# Antibody mutations at a helical surface of a Nocardia TetR family regulator

The binder covered a helical surface of a TetR family transcriptional regulator from Nocardia, where a stretch rich in arginine adjoined a patch of valine, leucine and alanine. The binder was an antibody Fv, with a heavy and a light chain. All structures and binding effects described here were computed, and however plausible, none was measured.

Target sequence: MTGTETLSTELTAAERRAALRRLVVIFGLMNKMIELSAAGAPRQLAEHAAAARDLVGELVTDIARLP

Starting binder: VH: QVQLQQSGTELMRPGASVKISCKAFGYTFTKYLINWMKQRPGQGLDWIGYIYPSVGFATNNRKFKGKATLTVDRSSSTAYMELSSLTSEDSAVYYCAREENFTGIFDYWGQGTLVTVSA VL: DIVLTQSPTYLAVSLGQRATISCRASESVLFDGEDLLHWYQQKPGQPPKLLIYRASNLESGIPARFSGSGSRTDFTLTINPVETDDVATYYCQQSNLISTTFGSGTKLEIK

The two are predicted to dock like this:
């Protein structure tokens, strides 16, 4: 790779660490969704699903970024 | 400017509960984790846990499970921490802090809330 | 949990001299080539303030006389030269994926 463009398309170690922390939060949200489903709480379930989707969207945006 | 403003000093009795607040200014409240820390006099900082304000999803350090409950009110951009069954060991300054971009780095801190539990 | 041990607990340094503060982790804080160890300054009656992130990166607005070094388990915060504004307690912090811990603190005084 030339010395100019590889860094703009690859995640840094710090960015990868942040991505993994988002995944930890998403996993927690998914575990909470299972609890809410069992408790019959559809409004809270939908809110947690939307939050998980938003975090996934941030990850996709970060990973797919282009200069 | 990004700012976290905490509620004032609490003078409490053993066995009571207290709820302290952390109001966020100058940024999108729902996009950043809020972390809470405990600092006893002359001691270091203990991490209590975090809350994701988008839905109020919280995770506590195992040491504080059952002691601290983290919540948010999104309409007022305010995070809360409730401490239950207070003892003298809960006497400390408590801080809220914003976590930068899911990095575990705390870039903005509240001014701290002193909680004193006396018999 | 990763335990962070700071030394010395108390440090007295003459104005204009070099202060060196150590933080030792009970296990490596290296993640994917980066050390997830950060340094904070706390003055009396104030919250901690971020100085150094990821071992050696100076936070914006922090004077260049602060520097960080080290890797894996052994880390150093250096203040050179020490000024009166530096009287404070200094904490290291590790930030793994699930949790975080802080060092016990080092109080810097001017002698």
């Amino acid at each position: 790779m030339t010395g100019t463009e590889t860094l703009s398309t690859e995640l840094t170690a710090a960015e990868r660490r942040a991505a993994l922390r988002r995944l930890v939060v998403i996993f927690g949200l998914m575990n909470k969704m299972i609890e809410l489903s069992a408790a019959g709480a559809p409004r809270q379930l939908a809110e947690h699903a939307a939050a998980a989707r938003d975090l996934v969207g941030e990850l996709v945006t970060d990973i797919a970024r282009l200069p | 400017q990004v700012q976290l403003q905490q509620s004032g000093t609490e003078l409490m009795r053993p066995g009571a509960s207290v709820k302290i607040s952390c109001k966020a200014f100058g940024y999108t409240f729902t996009k950043y984790l809020i972390n809470w820390m405990k600092q006893r006099p002359g001691q270091g900082l203990d991490w209590i846990g975090y809350i994701y304000p988008s839905v109020g999803f919280a995770t506590n350090n195992r040491k504080f499970k059952g002691k601290a409950t983290l919540t948010v009110d999104r309409s007022s951009s305010t995070a809360y921490m409730e401490l239950s069954s207070l003892t003298s060991e809960d006497s400390a300054v408590y801080y809220c802090a914003r976590e930068e971009n899911f990095t575990g780095i705390f870039d903005y801190w509240g001014q701290g809330t002193l909680v004193t539990v006396s018999a | 949990d990763i335990v962070l041990t700071q030394s010395p607990t108390y440090l007295a340094v003459s104005l204009g001299q070099r202060a060196t503060i150590s933080c030792r982790a009970s296990e490596s804080v290296l993640f994917d080539g980066e050390d997830l160890l950060h340094w904070y300054q706390q003055k009396p009656g104030q919250p901690p303030k971020l100085l150094i992130y990821r071992a050696s990166n100076l936070e914006s607005g922090i004077p260049a006389r602060f520097s960080g070094s080290g890797s894996r388990t052994d880390f150093t915060l250096t203040i050179n030269p020490v000024e009166t504004d530096d009287v404070a307690t200094y904490y290291c912090q590790q930030s793994n994926l699930i949790s975080t811990t802080f060092g016990s603190g080092t109080k810097l005084e001017i002698k």

Residues marked heavy or light belong to the binder, and numbering runs sequentially along each chain, without an antibody scheme. Initially, the light chain faced target A13, R16, R17, L20 and R21. Heavy CDR-H3 lay against target R21 and R22, while CDR-H2 reached across target V25, L29, A51 and L55. Each step mutated the template, meaning the best design up to that point.

## 1. Light L36->Q

Light L36, in CDR-L1, rested against target R17. The L36->Q variant gained predicted affinity and became the template. Glutamine still lay against target R17 and also formed a hydrogen bond with it. An amide can accept a hydrogen bond from arginine, as leucine cannot, which probably explained the gain.

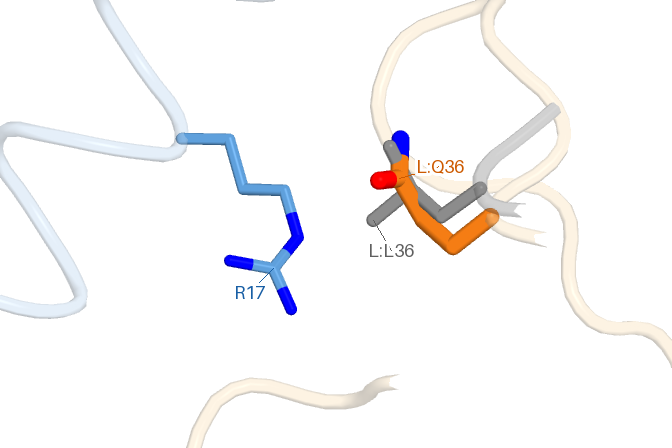
Light L36->Q beside target R17, with the old side chain in gray, the new one in orange and the target residue in blue. In every panel, a dashed line is a polar contact in that particular model; the text goes by what most predictions agree on, which may be fewer bonds.

## 2. Light D32->G

Light D32, in CDR-L1, touched target A13 and formed a salt bridge with target R16. With D32->G, the target was predicted to be held far more weakly, and the mutation was dropped. Glycine only grazed those residues, and heavy K31 lost its salt bridge to target E58. Removing the charge opposite target R16 was a likely cause.

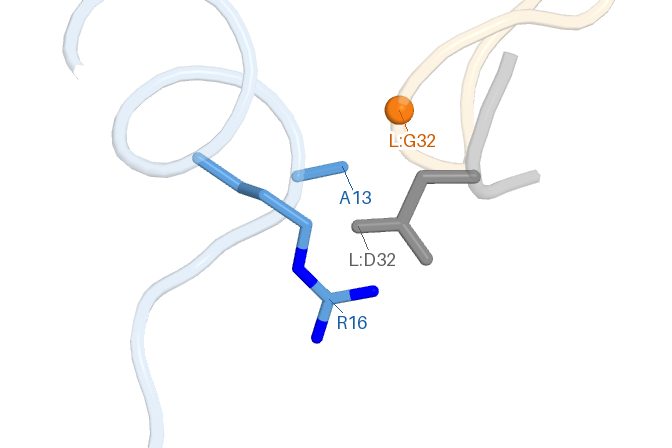
Light D32->G with target A13 and R16.

## 3. Heavy Y52->M

Heavy Y52, in CDR-H2, lay on target V25, L29 and L55. In modelled binding, Y52->M was a setback, so the template stood. Methionine reached target L29 and L55 but missed V25, and contacts elsewhere slipped, including the salt bridge from heavy K31. The flexible side chain may have fitted this hydrophobic patch less snugly.

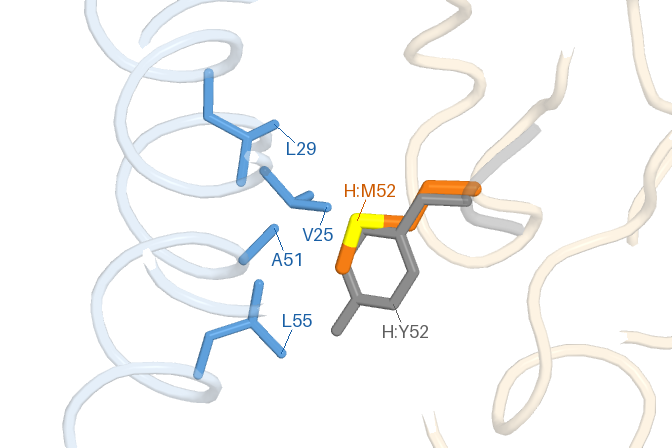
Heavy Y52->M with target V25, L29, A51 and L55.

## 4. Heavy Y52->R

The same tyrosine, over target V25, L29 and L55, was changed to arginine. The Y52->R variant lost a great deal of predicted affinity and was discarded. No reliable bound arrangement emerged, so its contacts could not be read. A positive charge presumably suited neither the hydrophobic patch nor the target's nearby arginines.

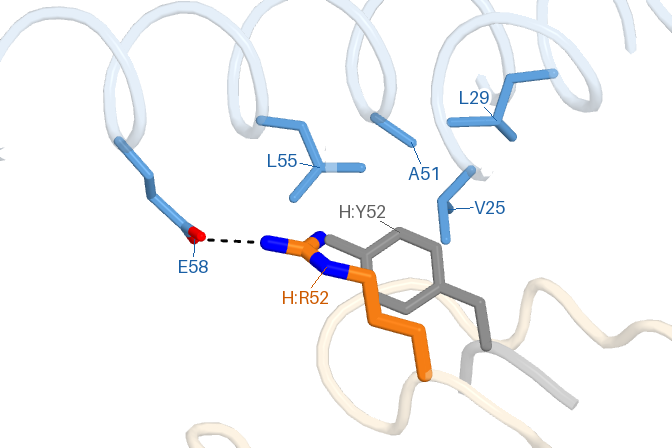
Heavy Y52->R with target V25, L29, A51, L55 and E58.

## 5. Heavy F102->W

Heavy F102, in CDR-H3, sat against target R21, R22, V25 and L55. With F102->W, the target was expected to be held more tightly, and the mutation joined the template. Tryptophan contacted target A18, R22, V25 and L55. Its larger ring probably covered this surface more fully, outweighing the loss of a hydrogen bond between heavy N101 and target R22.

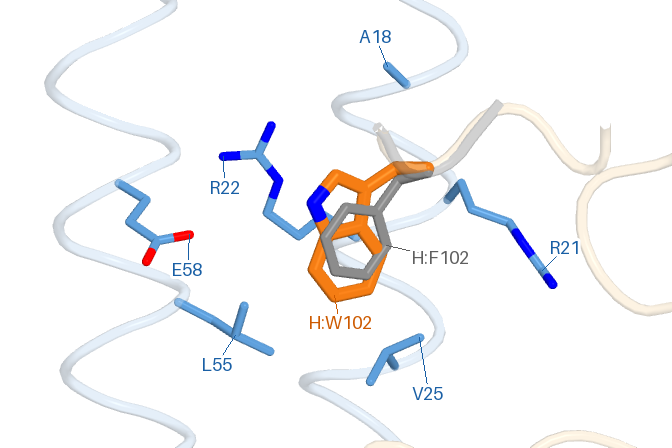
Heavy F102->W with target A18, R21, R22, V25, L55 and E58.

## 6. Heavy W102->D

Aspartate replaced the new tryptophan, which spanned target A18, R22, V25 and L55. For predicted binding, W102->D was a large step backward, and tryptophan stayed. Aspartate made a salt bridge with target R22 and backbone hydrogen bonds with R17 and R21, but gave up V25 and L55. Heavy CDR-H2 also lost packing. The charge pair apparently could not replace broad hydrophobic contact.

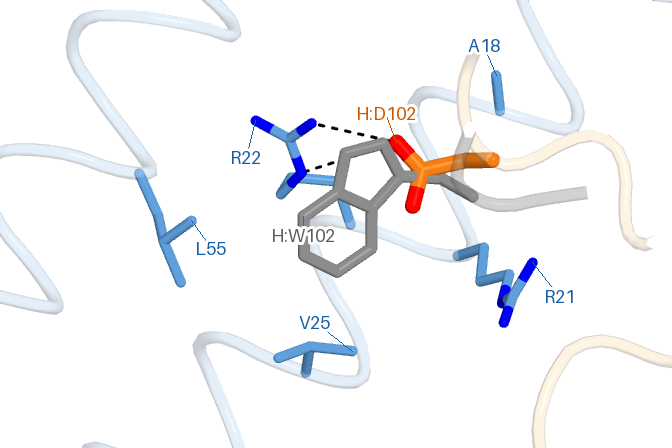
Heavy W102->D with target A18, R21, R22, V25 and L55.

## 7. Heavy Y50->G

Heavy Y50, in CDR-H2, leaned on target V25. The Y50->G variant lost computed affinity and was set aside. Glycine made no lasting contact with the target. Removing the ring probably left a gap over target V25, and may also have loosened the binder's backbone.

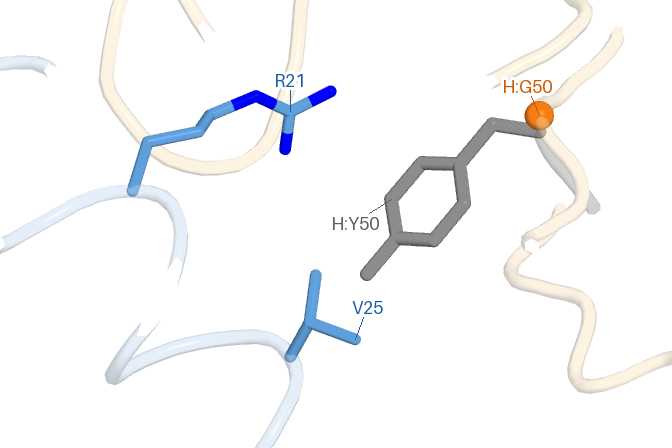
Heavy Y50->G with target R21 and V25.

## 8. Light L97->Q

Light L97, in CDR-L3, nestled among target R17, L20 and R21, with a backbone hydrogen bond to R21. Had L97->Q been adopted, the target would have been held more weakly, by prediction. Glutamine merely brushed target R17, which lost its hydrogen bonds with light Q36 and heavy T103. Leucine likely matched target L20 and the arginines' hydrocarbon stems better than a polar amide did.

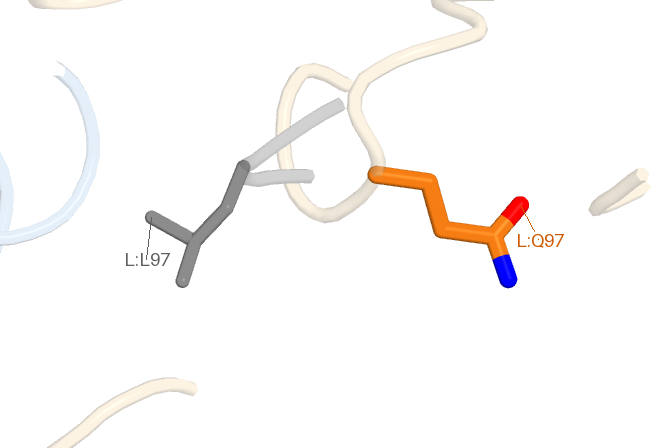
Light L97->Q, with the old binder superimposed on the new pose and no target residue near enough to draw.

## 9. Heavy E99->S and T103->R

In CDR-H3, heavy E99 formed a salt bridge with target R21, and heavy T103 made a backbone hydrogen bond with target R17. The variant carrying E99->S and T103->R suffered a large loss of predicted affinity and was not kept. It could not be placed on the target with confidence. Removing an acid and adding a base beside arginines plausibly caused repulsion, though this step could not apportion the effect.

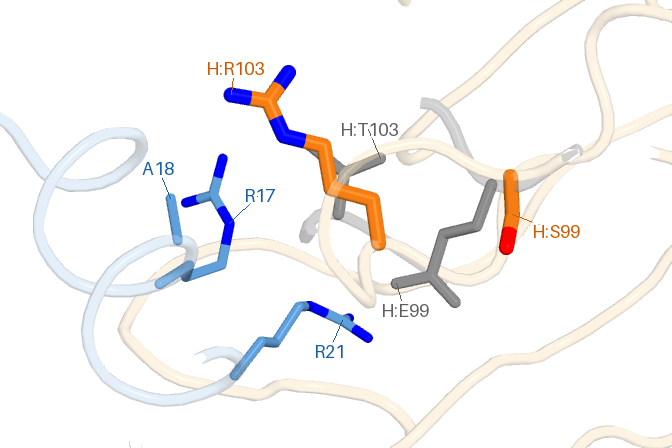
Heavy E99->S and T103->R with target R17, A18 and R21.

## 10. Heavy N101->Y

Heavy N101, in CDR-H3, had only a glancing contact with target A18. With N101->Y, the target was predicted to be held about equally tightly, and the template was unchanged. Tyrosine lay against target R22 and formed hydrogen bonds with R22 and D62. These added contacts did not explain the neutral result, although polar groups often trade bonds with water for little net benefit.

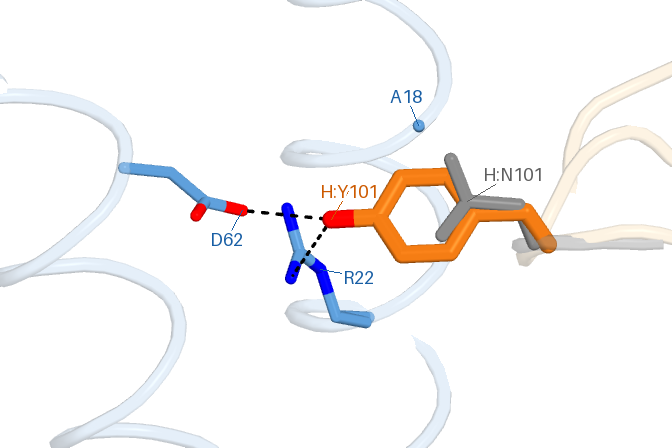
Heavy N101->Y with target A18, R22 and D62.

## 11. Heavy E99->R

This mutation reversed the charge of heavy E99, the salt bridge partner of target R21. In computed binding, E99->R fell far behind the template and was dropped. The complex had no dependable pose. Setting arginine opposite arginine probably turned attraction into repulsion, in keeping with step 9.

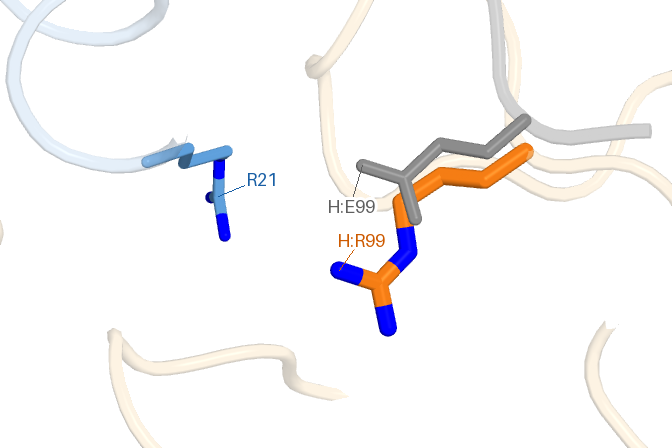
Heavy E99->R with target R21.

## 12. Heavy L33->V

Heavy L33, in CDR-H1, only skimmed target R21 and V25. The L33->V variant showed a steep fall in predicted affinity and was discarded. Valine kept a faint contact with target R21, so the direct contacts explained little. However, heavy Y52 left target L29 and bonded to E58, while heavy V55 left target E47 and H48. Leucine may have supported the placement of CDR-H2.

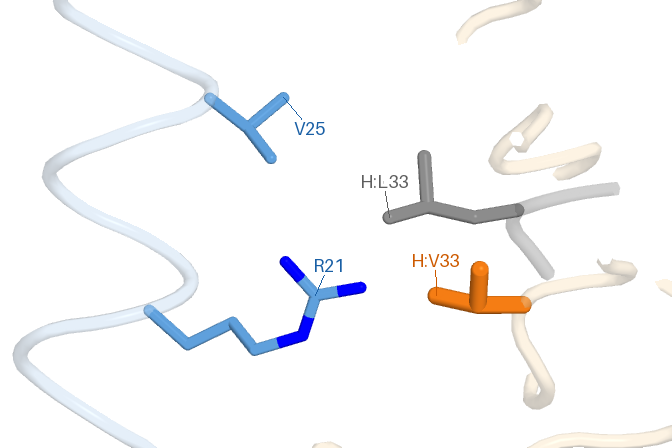
Heavy L33->V with target R21 and V25.

## 13. Heavy Y52->P and G104->L

Heavy Y52 rested on target L29 and L55, while heavy G104, in CDR-H3, scarcely reached target R17 and R21. With Y52->P and G104->L together, the modelled hold on the target was far weaker, and neither was retained. Leucine met target R21, but proline had no stable contact, and heavy V55 and F57 changed partners. Proline may have distorted CDR-H2, or leucine may have crowded the interface; their effects were not separated.

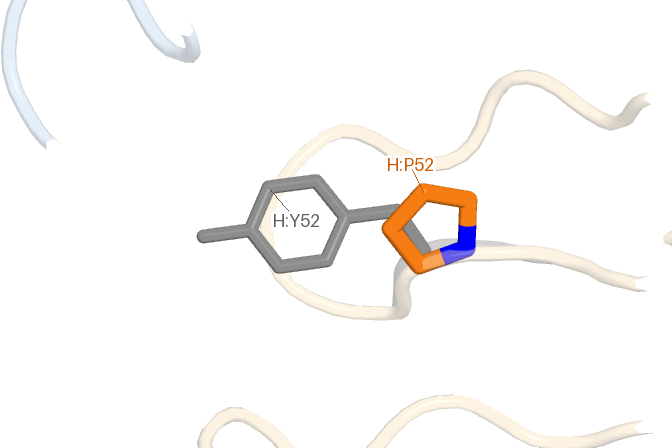
Heavy Y52->P, with the old binder overlaid on the new pose and no target residue close enough to show.

## 14. Heavy V55->F

Heavy V55, in CDR-H2, touched target E47, H48 and A51. In terms of predicted binding, V55->F was a major setback, so valine remained. Phenylalanine touched the same residues, but heavy Y52 lost target L29 and heavy F57 lost target K32. The bulkier ring probably propped the loop away from the surface.

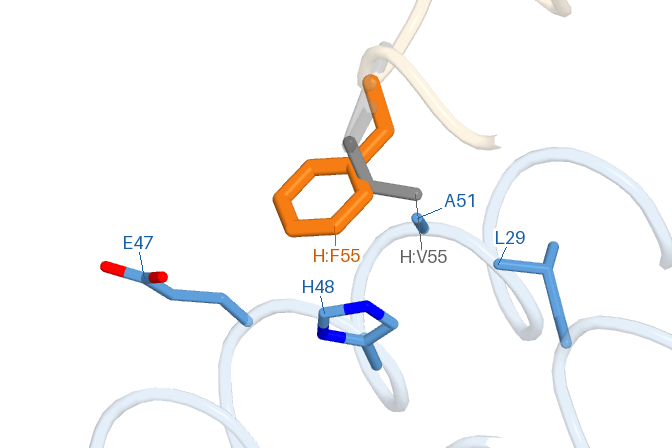
Heavy V55->F with target L29, E47, H48 and A51.

## 15. Light D32->T and L97->Y

Light D32 touched target A13 and paired with R16, while light L97 lay among target R17, L20 and R21. The variant with D32->T and L97->Y had much lower predicted affinity and was set aside. Threonine made backbone-mediated hydrogen bonds with target A13 and R16, and tyrosine contacted target L20, R21 and V24. However, the salt bridge to target R16 vanished, as did the hydrogen bond from light Q36 to target R17. Those losses may have outweighed the additions, with either mutation potentially responsible.

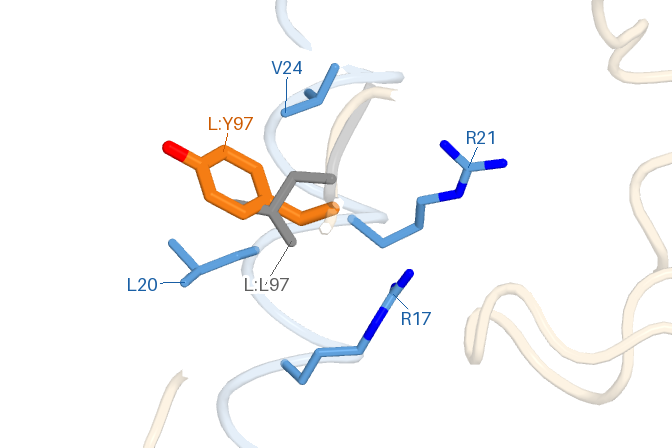
Light L97->Y with target R17, L20, R21 and V24.

## 16. Heavy F57->W

Heavy F57, in CDR-H2, covered target G28, L29 and K32. With F57->W, the target was expected to be held about as tightly as before, and phenylalanine was retained. Tryptophan kept those contacts, reached target V25 and formed a hydrogen bond with the backbone of G28. The site seemed to have room for either ring, and the extra contacts brought no evident benefit.

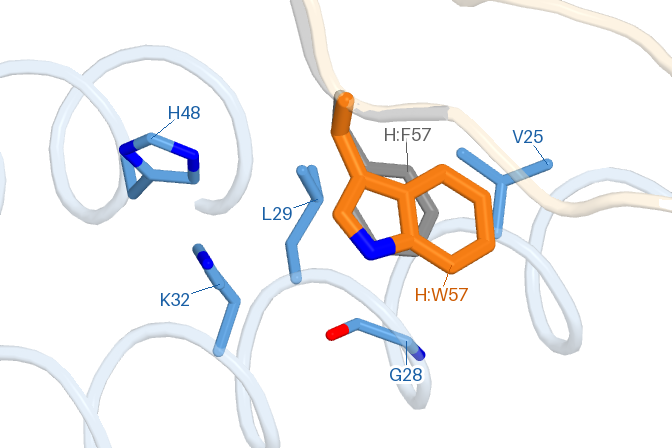
Heavy F57->W with target V25, G28, L29, K32 and H48.

## 17. Heavy Y52->L and G104->E

Heavy Y52 lay on target L29 and L55, and heavy G104 hardly met target R17 and R21. In predicted binding, Y52->L with G104->E was an improvement, and both entered the template. Leucine touched only target L29, whereas glutamate formed salt bridges with target R17 and R21. The new charge pairing was a plausible source of the gain, but neither mutation was tried alone.

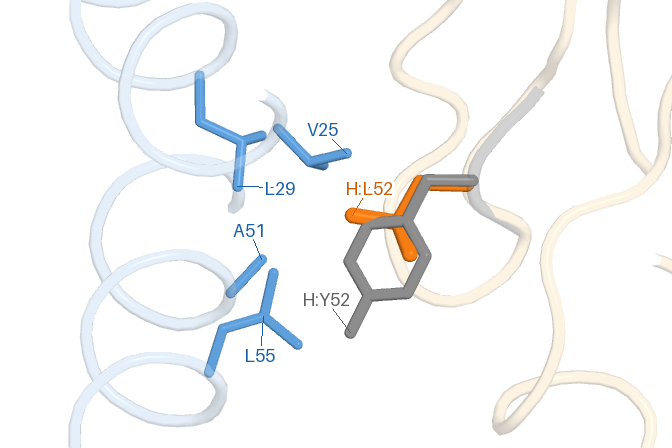
Heavy Y52->L with target V25, L29, A51 and L55.

## 18. Heavy K31->R

Heavy K31, in CDR-H1, had originally paired with target E58 but had no persistent contact in this template. The K31->R variant kept about the same predicted affinity and was not adopted. Arginine found no regular partner either, so exchanging these positive side chains probably mattered little to the interface.

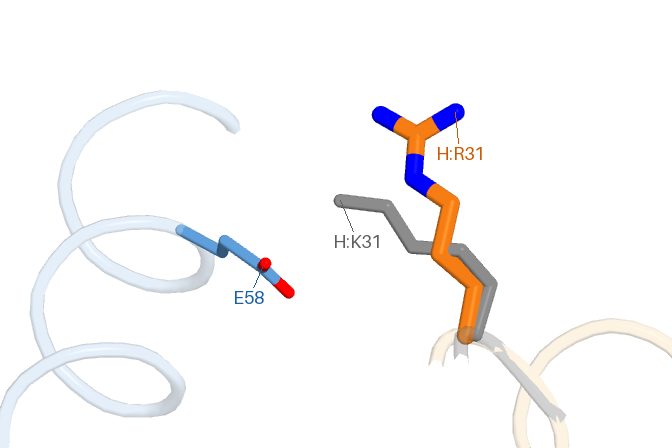
Heavy K31->R with target E58.

## The resulting design

The best design carried light L36->Q with heavy Y52->L, F102->W and G104->E. Its predicted binding was far better than that of the starting binder, and its interface was modelled with confidence.

Final sequence: VH: QVQLQQSGTELMRPGASVKISCKAFGYTFTKYLINWMKQRPGQGLDWIGYILPSVGFATNNRKFKGKATLTVDRSSSTAYMELSSLTSEDSAVYYCAREENWTEIFDYWGQGTLVTVSA VL: DIVLTQSPTYLAVSLGQRATISCRASESVLFDGEDQLHWYQQKPGQPPKLLIYRASNLESGIPARFSGSGSRTDFTLTINPVETDDVATYYCQQSNLISTTFGSGTKLEIK

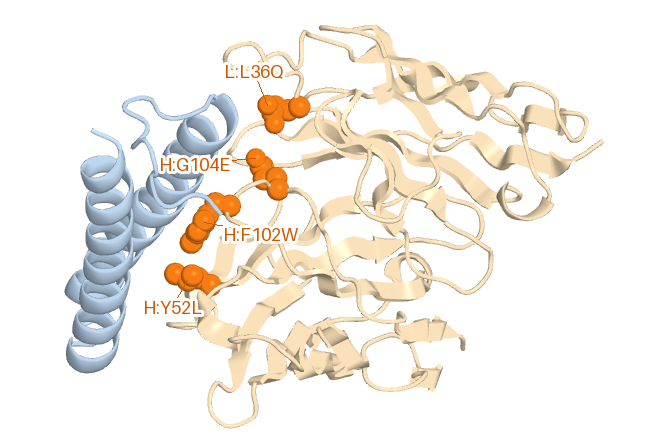
The whole final complex, with the target in pale blue, the binder in pale orange and the side chains that differ from the start as orange spheres.

## What this target wants from a binder

Around the target's arginines, the predictions favored acids and hydrogen bond acceptors: light D32 at target R16, light Q36 at target R17 and heavy E99 at target R21. Heavy E104 bridged target R17 and R21, although it was tested only alongside heavy L52.

On the nonpolar surfaces, they favored hydrophobic side chains of suitable size. These were a large aromatic at heavy 102, tyrosine at heavy 50 over target V25, and leucine at light 97 beside target L20. Compact valine suited heavy 55, while heavy 57 accepted phenylalanine or tryptophan. Heavy 52 did best as tyrosine, or as leucine together with heavy E104.

The predictions argued against removing the acids facing the arginines, putting arginine at heavy 52 or 99, or trading hydrophobic contact for polarity at heavy 102 or light 97. They also disfavored enlarging heavy V55 and shortening heavy L33, despite the latter's slight direct contact. Added contacts alone were a poor guide, since large predicted losses often came with shifts elsewhere in the interface.